The target is mitochondrial branched-chain-amino-acid aminotransferase 1 (BCAT1) from Arabidopsis thaliana.

Target sequence: KIWGFRMHGTKAAASVVEEHVSGAEREDEEYADVDWDNLGFSLVRTDFMFATKSCRDGNFEQGYLSRYGNIELNPAAGILNYGQGLIEGMKAYRGEDGRVLLFRPELNAMRMKIGAERMCMHSPSVHQFIEGVKQTVLANRRWVPPPGKGSLYLRPLLFGSGASLGVAAASEYTFLVFGSPVQNYFKEGTAALNLYVEEVIPRAYLGGTGGVKAISNYGPVLEVMRRAKSRGFSDVLYLDADTGKNIEEVSAANIFLVKGNTIVTPATSGTILGGITRKSIIEIALDLGYKVEERSVPVEELKEAEEVFCTGTAAGVASVGSITFKNTRTEYKVGDGIVTQQLRSILVGIQTGSIQDTKDWVLQIA

Starting nanobody, numbered sequentially along the chain: EVQLLESGGGEVQPGGSLRLSCAASGFTFSMQDINWYRQAPGKQREWVSTIYYGGSTNYAESVEGRFTISRDNAKNTLYLQMSSLRAEDTAVYYCAAGKSRMQVDHWGQGTLVTVKP

In silico complex, binder last:
């Protein structure tokens, strides 16, 4: 019985968390037995996951922690048949002072709510979302890497679990949160990325779902990404579907150009995901005195940039070393002493608690 | 449902000041990036300023240094303090909320600012 347990009806939330985390191994151990120096972005199973489901009125139950494991789905579940599902991505960080921190979790919660509206789904409230994430992190505290060794990646996941053969919104929704310790999203690690401009296949189009974090957005990028990687590129840079003249984003990250004291990023006009790292970097840059432009960015403008970087929760702030468009390879400044590194350092410092959080962006959960 | 109600417009001499307000309701104001736009007679609506959810501010080049955007989340109110006003600032000013400053979902009705020569 994975989804039918009600915490309200049997135990207080604290006693359920204590029951799940009271095993001898967890009490005796600050860190899980993981090779923290060789983390990538591959799944590492942790101890617990959070789960809840919607009631008939669309409200979600309080939810519960269970051991990490498989879920059971009816073959006719909406996610399996019609792709009705959303993901989120966020990280828990361990600071040098031992605190465990979340970064702007309310933005992830709101982004899931916005995506749910687009996908005709019920969504947990902001409070329920954040509470589920907190419980997941606390129950998996030994899986949060030591300072400097990565982060606990958290996957809030919302999907239509109710069964139906017709094309219709699901009758029941399941919200899950699980985690995995991670470090490098790109295979290049901290090395600069090399991107290829994809001219034929857009990532998103007006009227589609590219502006929300729908599960169905990610299957279609696999072929394009595979082809680029087979040619030695890190990923692709997409152009807009309407004109084919303006840059949009990489497969799972937003993009920025540095032009002197001006930092430019494509506007989120319905075909570009509103990345939380993107939002945060914009604010950091403005506070440092940079000009920031959110607008359409013609692909030709890539030649004018001094630096290029990508942003995402998984990728953090990743330097781009080159972009190839048609027959032209443009190279960009990388390394220490550049704007990209300044922005990355401030963001990471805020996320890990080594820089004062003047904007109340960090939620301490331990 | 969503309402954005601007106020504070009027006539002013060049070099003068005005403070615009926008009362918001029907959405979680404190979790939104909120914008000011303006539309001069015969021209397209143009972006003026944004205050981001985290409190950072950004301005169009034409108003930077003269206009200050601010918000009061407890009152669900957006402000635009305008100073050193010029004839070219004459326009109907709108507050706006949406997914981004380029994709506005909700507009106010506007408040007229006239800078008399």
């Amino acid at each position: 019985k994975i989804w039918g347990f009600r915490m309200h009806g049997t135990k207080a939330a604290a006693s359920v968390v204590e029951e799940h985390v009271s095993g001898a191994e967890r009490e005796d151990e600050e860190y899980a037995d993981v090779d923290w120096d060789n983390l990538g972005f591959s799944l590492v199973r942790t101890d617990f996951m959070f789960a809840t489901k919607s009631c008939r009125d669309g409200n979600f139950e309080q939810g519960y922690l269970s051991r990490y494991g498989n879920i059971e789905l009816n073959p006719a579940a909406g996610i399996l048949n019609y792709g009705q599902g959303l993901i989120e991505g966020m990280k828990a960080y361990r600071g040098e002072d031992g605190r465990v921190l979340l970064f702007r979790p309310e933005l992830n919660a709101m982004r899931m709510k916005i995506g749910a509206e687009r996908m005709c789904m019920h969504s947990p409230s902001v409070h329920q979302f954040i509470e589920g994430v907190k419980q997941t992190v606390l129950a998996n505290r030994r899986w949060v890497p030591p300072p400097g060794k990565g982060s606990l990646y958290l996957r809030p996941l919302l999907f239509g679990s109710g069964a139906s053969l017709g094309v219709a919104a699901a009758s029941e929704y399941t919200f899950l949160v699980f985690g995995s310790p991670v470090q490098n999203y790109f295979k290049e690690g901290t090395a600069a990325l090399n991107l290829y401009v994809e001219e034929v296949i857009p990532r998103a189009y007006l009227g589609g779902t590219g502006g929300v974090k729908a599960i169905s957005n990610y299957g279609p990028v696999l072929e394009v990404m595979r082809r680029a990687k087979s040619r030695g590129f890190s990923d692709v840079l997409y152009l807009d579907a309407d004109t084919g003249k303006n840059i949009e984003e990489v497969s799972a990250a937003n993009i920025f150009l540095v032009k002197g004291n001006t930092i430019v990023t494509p506007a989120t006009s319905g075909t570009i995901l509103g990345g939380i790292t993107r939002k945060s970097i914009i604010e950091i840059a403005l506070d440092l005195g940079y000009k920031v432009e959110e607008r359409s960015v013609p692909v030709e403008e890539l030649k004018e940039a001094e630096e290029v970087f990508c942003t995402g929760t998984a990728a953090g702030v990743a330097s781009v070393g080159s972009i190839t468009f048609k027959n032209t390879r443009t190279e960009y400044k990388v390394g220490d002493g550049i704007v990209t590194q300044q922005l990355r350092s401030i963001l990471v410092g805020i996320q890990t608690g080594s820089i004062q959080d003047t904007k109340d962006w960090v939620l301490q959960i331990a | 449902e969503v309402q954005l109600l601007e106020s504070g417009g009027g006539e002013v001499q060049p070099g003068g000041s005005l403070r615009l307000s926008c009362a918001a309701s029907g959405f979680t104001f404190s979790m939104q990036d909120i914008n000011w736009y303006r539309q001069a007679p015969g021209k397209q609506r143009e972006w003026v300023s944004t205050i981001y959810y985290g409190g950072s501010t950004n301005y169009a080049e034409s108003v930077e240094g003269r206009f200050t955007i601010s918000r009061d989340n407890a009152k669900n109110t957006l402000y635009l303090q305008m100073s050193s006003l010029r004839a070219e600032d004459t326009a109907v000013y709108y507050c706006a909320a949406g997914k981004s400053r380029m994709q506005v979902d909700h507009w106010g009705q506007g408040t007229l600012v006239t800078v008399k020569p």

All structures and binding effects here are computed predictions, not measurements.

The first design is K99H in the nanobody's CDR3, where Lys99 only grazes the target's Thr268. The modelled interaction stays about the same. His99 rests against target Ile114, but gains and losses elsewhere seem to cancel: binder Tyr59 picks up a backbone hydrogen bond to target Lys291, for instance, while binder Met31 leaves target Met110. The starting sequence remains the parent, meaning the best design so far.

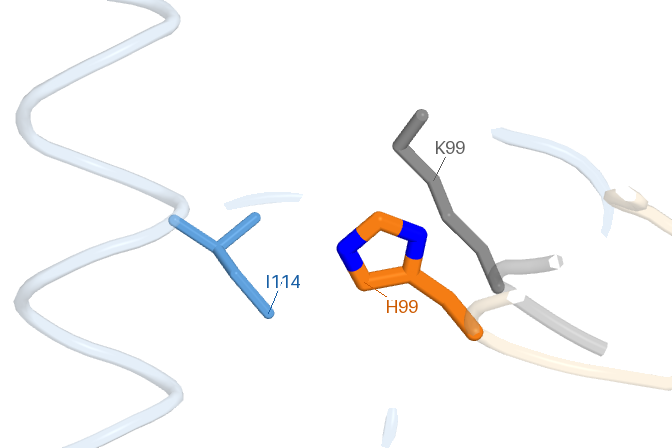
K99H beside target Ile114, with the old side chain in gray, the new one in orange and target residues in blue. In every panel, a dashed line is a polar contact in that particular model; the text follows the consensus of the predictions, so the two can differ.

K99S replaces the same lightly engaged lysine with a small polar residue. This time the modelled interaction gets weaker, and the mutation is dropped. The nanobody cannot be placed reliably, so there are no new contacts to interpret. Serine may be too short to reach the surface that longer side chains can touch.

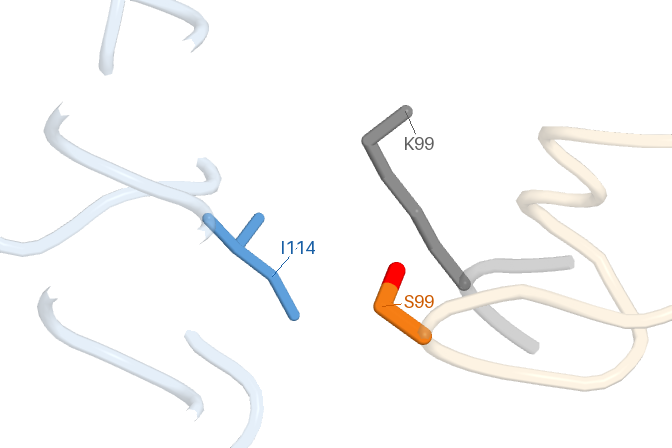
K99S, shown with target Ile114.

Further along CDR3, Q103L changes a glutamine that lies against target Ser269 and hydrogen bonds to the backbone of target Gly270. The result is a much weaker modelled interaction, with no trustworthy binding geometry. Leucine's side chain cannot make that hydrogen bond, which may matter for holding the loop in this parent. Gln103 stays.

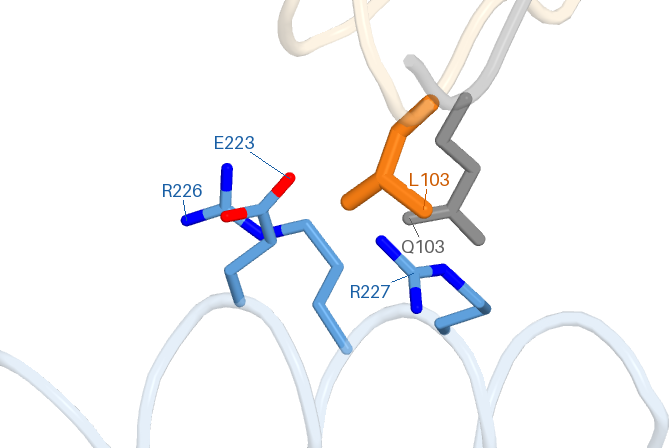
Q103L with the parent overlaid on the new pose, near target Glu223, Arg226 and Arg227.

K99Y puts an aromatic ring in place of the lysine that brushes target Thr268. The modelled interaction gets stronger, and this design becomes the parent. Tyr99 nestles against target Arg111, Ile114 and Lys279, hydrogen bonds to the backbone of Gly274, and uses its own backbone to bond with Lys279. Binder Asp33 also gains a salt bridge to that lysine.

Arginine and lysine have long hydrocarbon stems, so together with isoleucine they probably offer a good surface for a ring, while the tyrosine hydroxyl finds a polar partner. These gains apparently outweigh the loss of binder Gln103's contacts and of Ser100's packing against target Thr268.

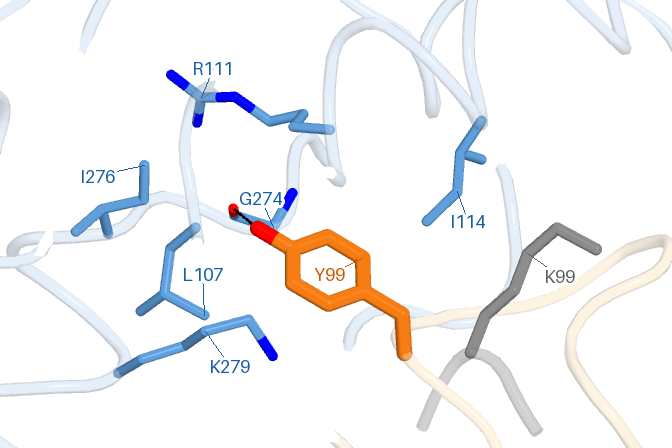
K99Y among target Leu107, Arg111, Ile114, Gly274, Ile276 and Lys279.

In CDR2, Y53F removes the hydroxyl from a tyrosine that hydrogen bonds to target Glu106 and leans on both Glu106 and Leu107. That weakens the modelled interaction. Phe53 contacts target Trp361 instead, and binder Met31 loses touch with target Met110. The hydroxyl likely does two jobs, pairing with the carboxylate and keeping the ring against that helix, so the parent keeps Tyr53.

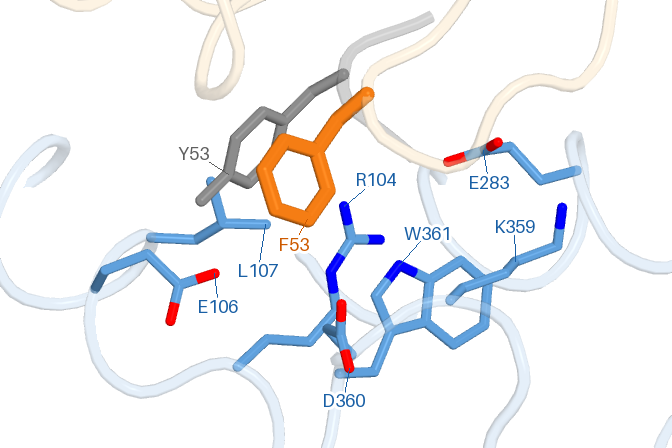
Y53F with surrounding target residues, including Glu106, Leu107 and Trp361.

Next is Q32L in CDR1, where the glutamine has only marginal contact with target Met110. The modelled interaction comes out stronger, and Q32L is carried forward alongside K99Y. Leu32 has no persistent contact with the target, although binder Tyr99 switches its hydrogen bond from the backbone of target Gly274 to that of Leu107. The contacts don't really explain the gain; an indirect effect on how the loops sit is one possibility.

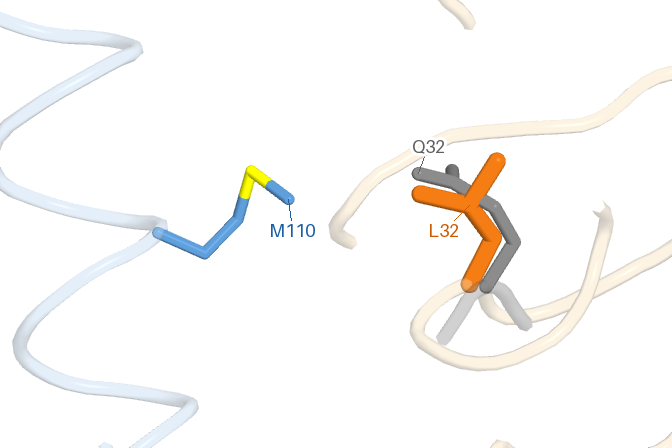
Q32L next to target Met110.

N58M+S100N changes two loops at once. Binder Asn58 touches target Leu286 and hydrogen bonds to the backbone of Val292, while binder Ser100 hydrogen bonds to target Thr268. The modelled interaction is essentially unchanged, and neither mutation is kept.

Met58 lies against target Leu286 and Val292, and Asn100 against Thr268, so both positions exchange a hydrogen bond for packing. Elsewhere, binder Arg101 loses its packing and hydrogen bond with target Glu294, and binder Thr28 replaces Met31 against target Met110. It looks like an even trade, though the effects of the two mutations cannot be separated.

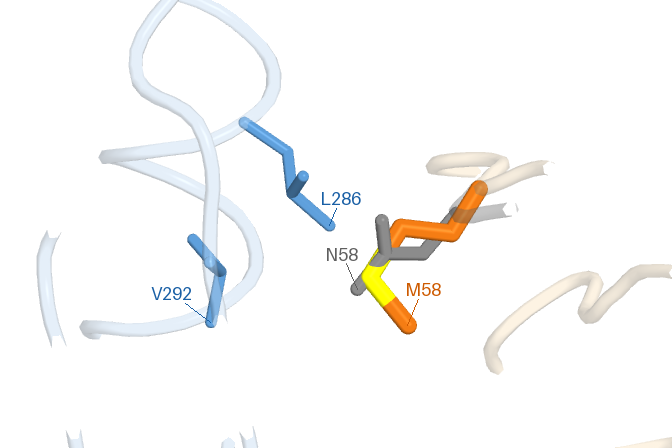
N58M with target Leu286 and Val292.

G54K+G55H adds side chains to two neighbouring CDR2 glycines. Both hydrogen bond through their backbones to target Glu283, and Gly54 also bonds to target Lys359. Here the modelled interaction becomes far weaker, no dependable pose emerges, and the pair is discarded. Glycine allows close approach and backbone angles that other residues find difficult, and this turn may need both. This design alone cannot assign the loss to either mutation.

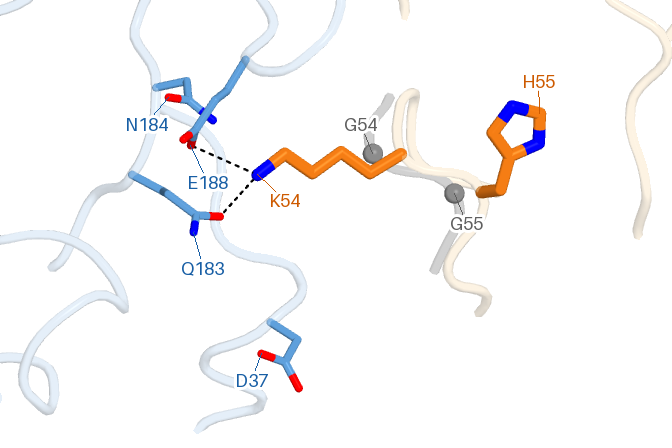
G54K+G55H with the parent overlaid on the new pose, near target Asp37, Gln183, Asn184 and Glu188.

Back in CDR3, M102S shortens a methionine that sits against target Ala267 and Ser269. A stronger modelled interaction follows, making Q32L+K99Y+M102S the parent. Ser102 keeps only the Ser269 contact, so added contacts do not account for the result. A small residue may simply fit beside this target loop more easily than a long, flexible one.

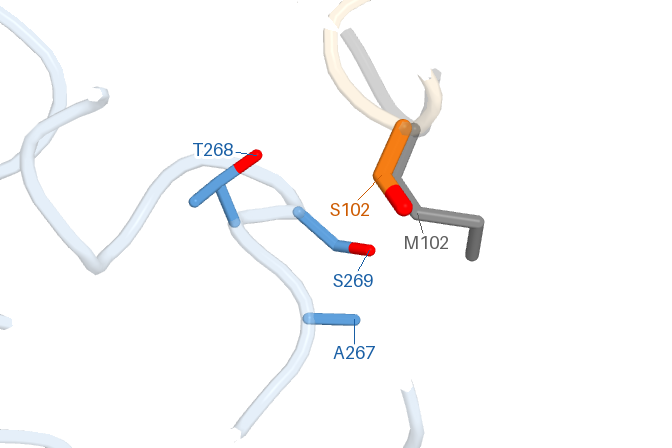
M102S beside target Ala267, Thr268 and Ser269.

S102Y then puts a large ring where the serine touches only target Ser269. The modelled interaction gets weaker, and Ser102 is retained. Locally the tyrosine looks productive, contacting target Ala267, Ser269 and Glu294 and hydrogen bonding to the Glu294 backbone. Across the interface, however, binder Tyr53 loses its hold on target Glu106, and binder Met31 leaves target Met110. Bulk at 102 may shift the whole nanobody, giving up some of the same contacts that Y53F does.

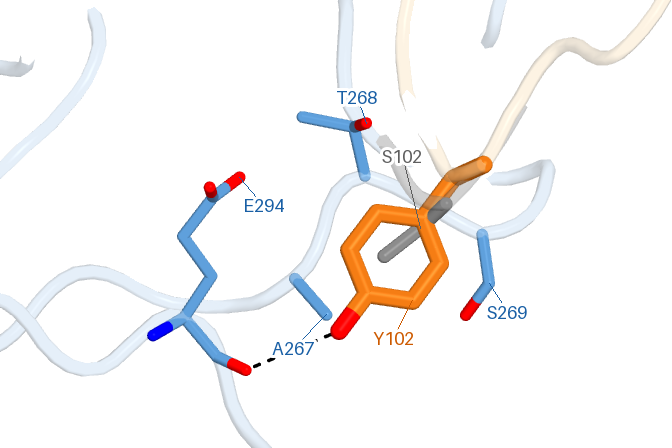
S102Y with target Ala267, Thr268, Ser269 and Glu294.

Y99I substitutes a branched aliphatic residue for the tyrosine, which in this parent touches target Leu107, Met110, Arg111, Ile114 and Lys279 and hydrogen bonds to the Leu107 backbone. With isoleucine, the modelled interaction is weaker. Only the backbone hydrogen bond to Lys279 survives at this position, and binder Arg101 loses its salt bridge to target Glu294. Binder Gln103 regains its original contacts without making up the difference. Hydrophobicity alone seems insufficient without tyrosine's reach and polar tip, so Tyr99 stays.

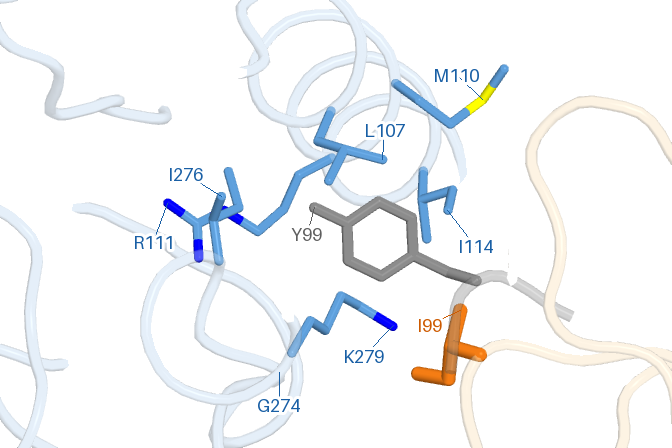
Y99I among target residues including Leu107, Met110, Arg111, Ile114 and Lys279.

S102A takes the hydroxyl off the serine next to target Ser269. The modelled interaction holds roughly level, and the parent is unchanged. Ala102 touches target Thr268 and Ser269. Among other shifts, binder Leu32 reaches target Met110 and binder Arg101 loses its salt bridge. With alanine matching serine, and both methionine and tyrosine behind it, small size probably matters more here than the hydroxyl.

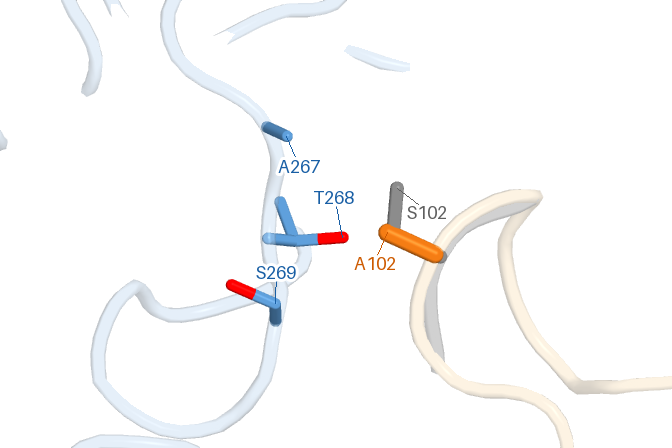
S102A beside target Ala267, Thr268 and Ser269.

G54K+N58L alters the glycine whose backbone bonds to target Glu283 and Lys359, together with the asparagine that contacts target Leu286 and Val292. The modelled interaction weakens sharply, leaving no credible placement for the nanobody, and neither mutation is kept. Suspicion falls on G54K, since it appears in both poorly performing pairs and position 58 accepts methionine in another design. Still, neither mutation is tested alone.

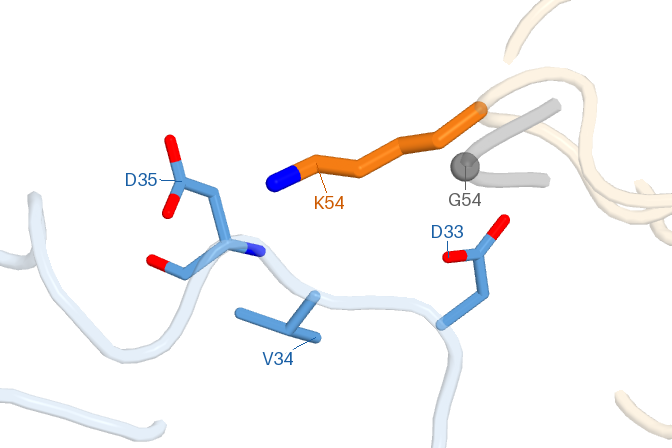
G54K with the parent overlaid on the new pose, near target Asp33, Val34 and Asp35.

G54Q changes only that glycine, placing an uncharged side chain where the backbone meets target Glu283 and Lys359. The modelled interaction again gets much weaker, the pose is too uncertain to read, and Gly54 stays. A single substitution here is therefore enough, even without a positive charge. The likeliest explanation is that the turn lacks the room or the backbone geometry for such a side chain.

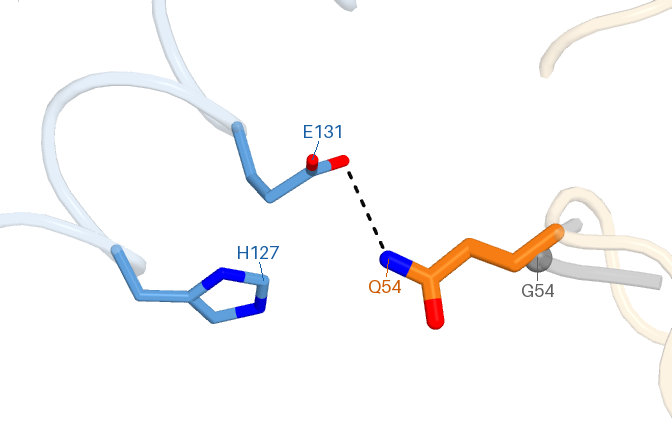
G54Q with the parent overlaid on the new pose, near target His127 and Glu131.

The best design overall is Q32L+K99Y+M102S. Its modelled interaction is much stronger than that of the starting nanobody, and its interface is predicted with confidence.

Final sequence: EVQLLESGGGEVQPGGSLRLSCAASGFTFSMLDINWYRQAPGKQREWVSTIYYGGSTNYAESVEGRFTISRDNAKNTLYLQMSSLRAEDTAVYYCAAGYSRSQVDHWGQGTLVTVKP

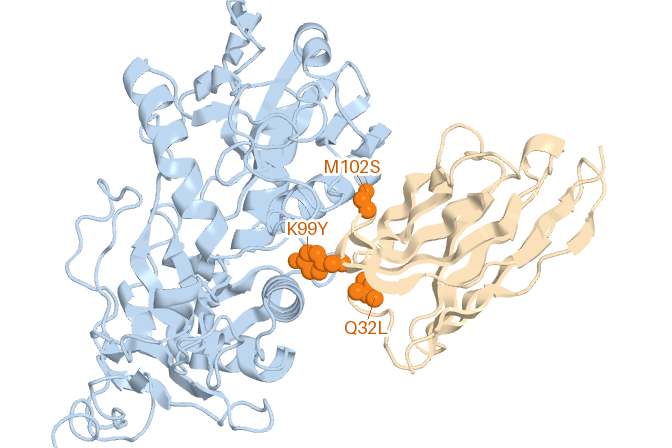
The whole final complex, with the target in pale blue, the nanobody in pale orange and the side chains of Leu32, Tyr99 and Ser102 as orange spheres.

For this face of BCAT1, the predictions favor a binder anchored through CDR2 and position 99. In CDR2, that means glycines at 54 and 55 to bring the backbone up to target Glu283, and a tyrosine at 53 whose hydroxyl reaches target Glu106. Binder Tyr52 and Ser56 add contacts around target Glu283 and Leu286, though neither is varied here. At 99, tyrosine does best of the residues tried, spanning the target helix from Leu107 to Ile114 and reaching Lys279, which also pairs with binder Asp33.

Around those anchors, the predictions prefer a small residue at binder position 102, either serine or alanine, and leucine over glutamine at 32. They argue against long side chains at 54, removing the hydroxyl at 53, serine or isoleucine at 99, and leucine at 103, at least in the starting background. They also disfavor bulk at 102, where extra local contacts appear to come at the expense of the rest of the interface.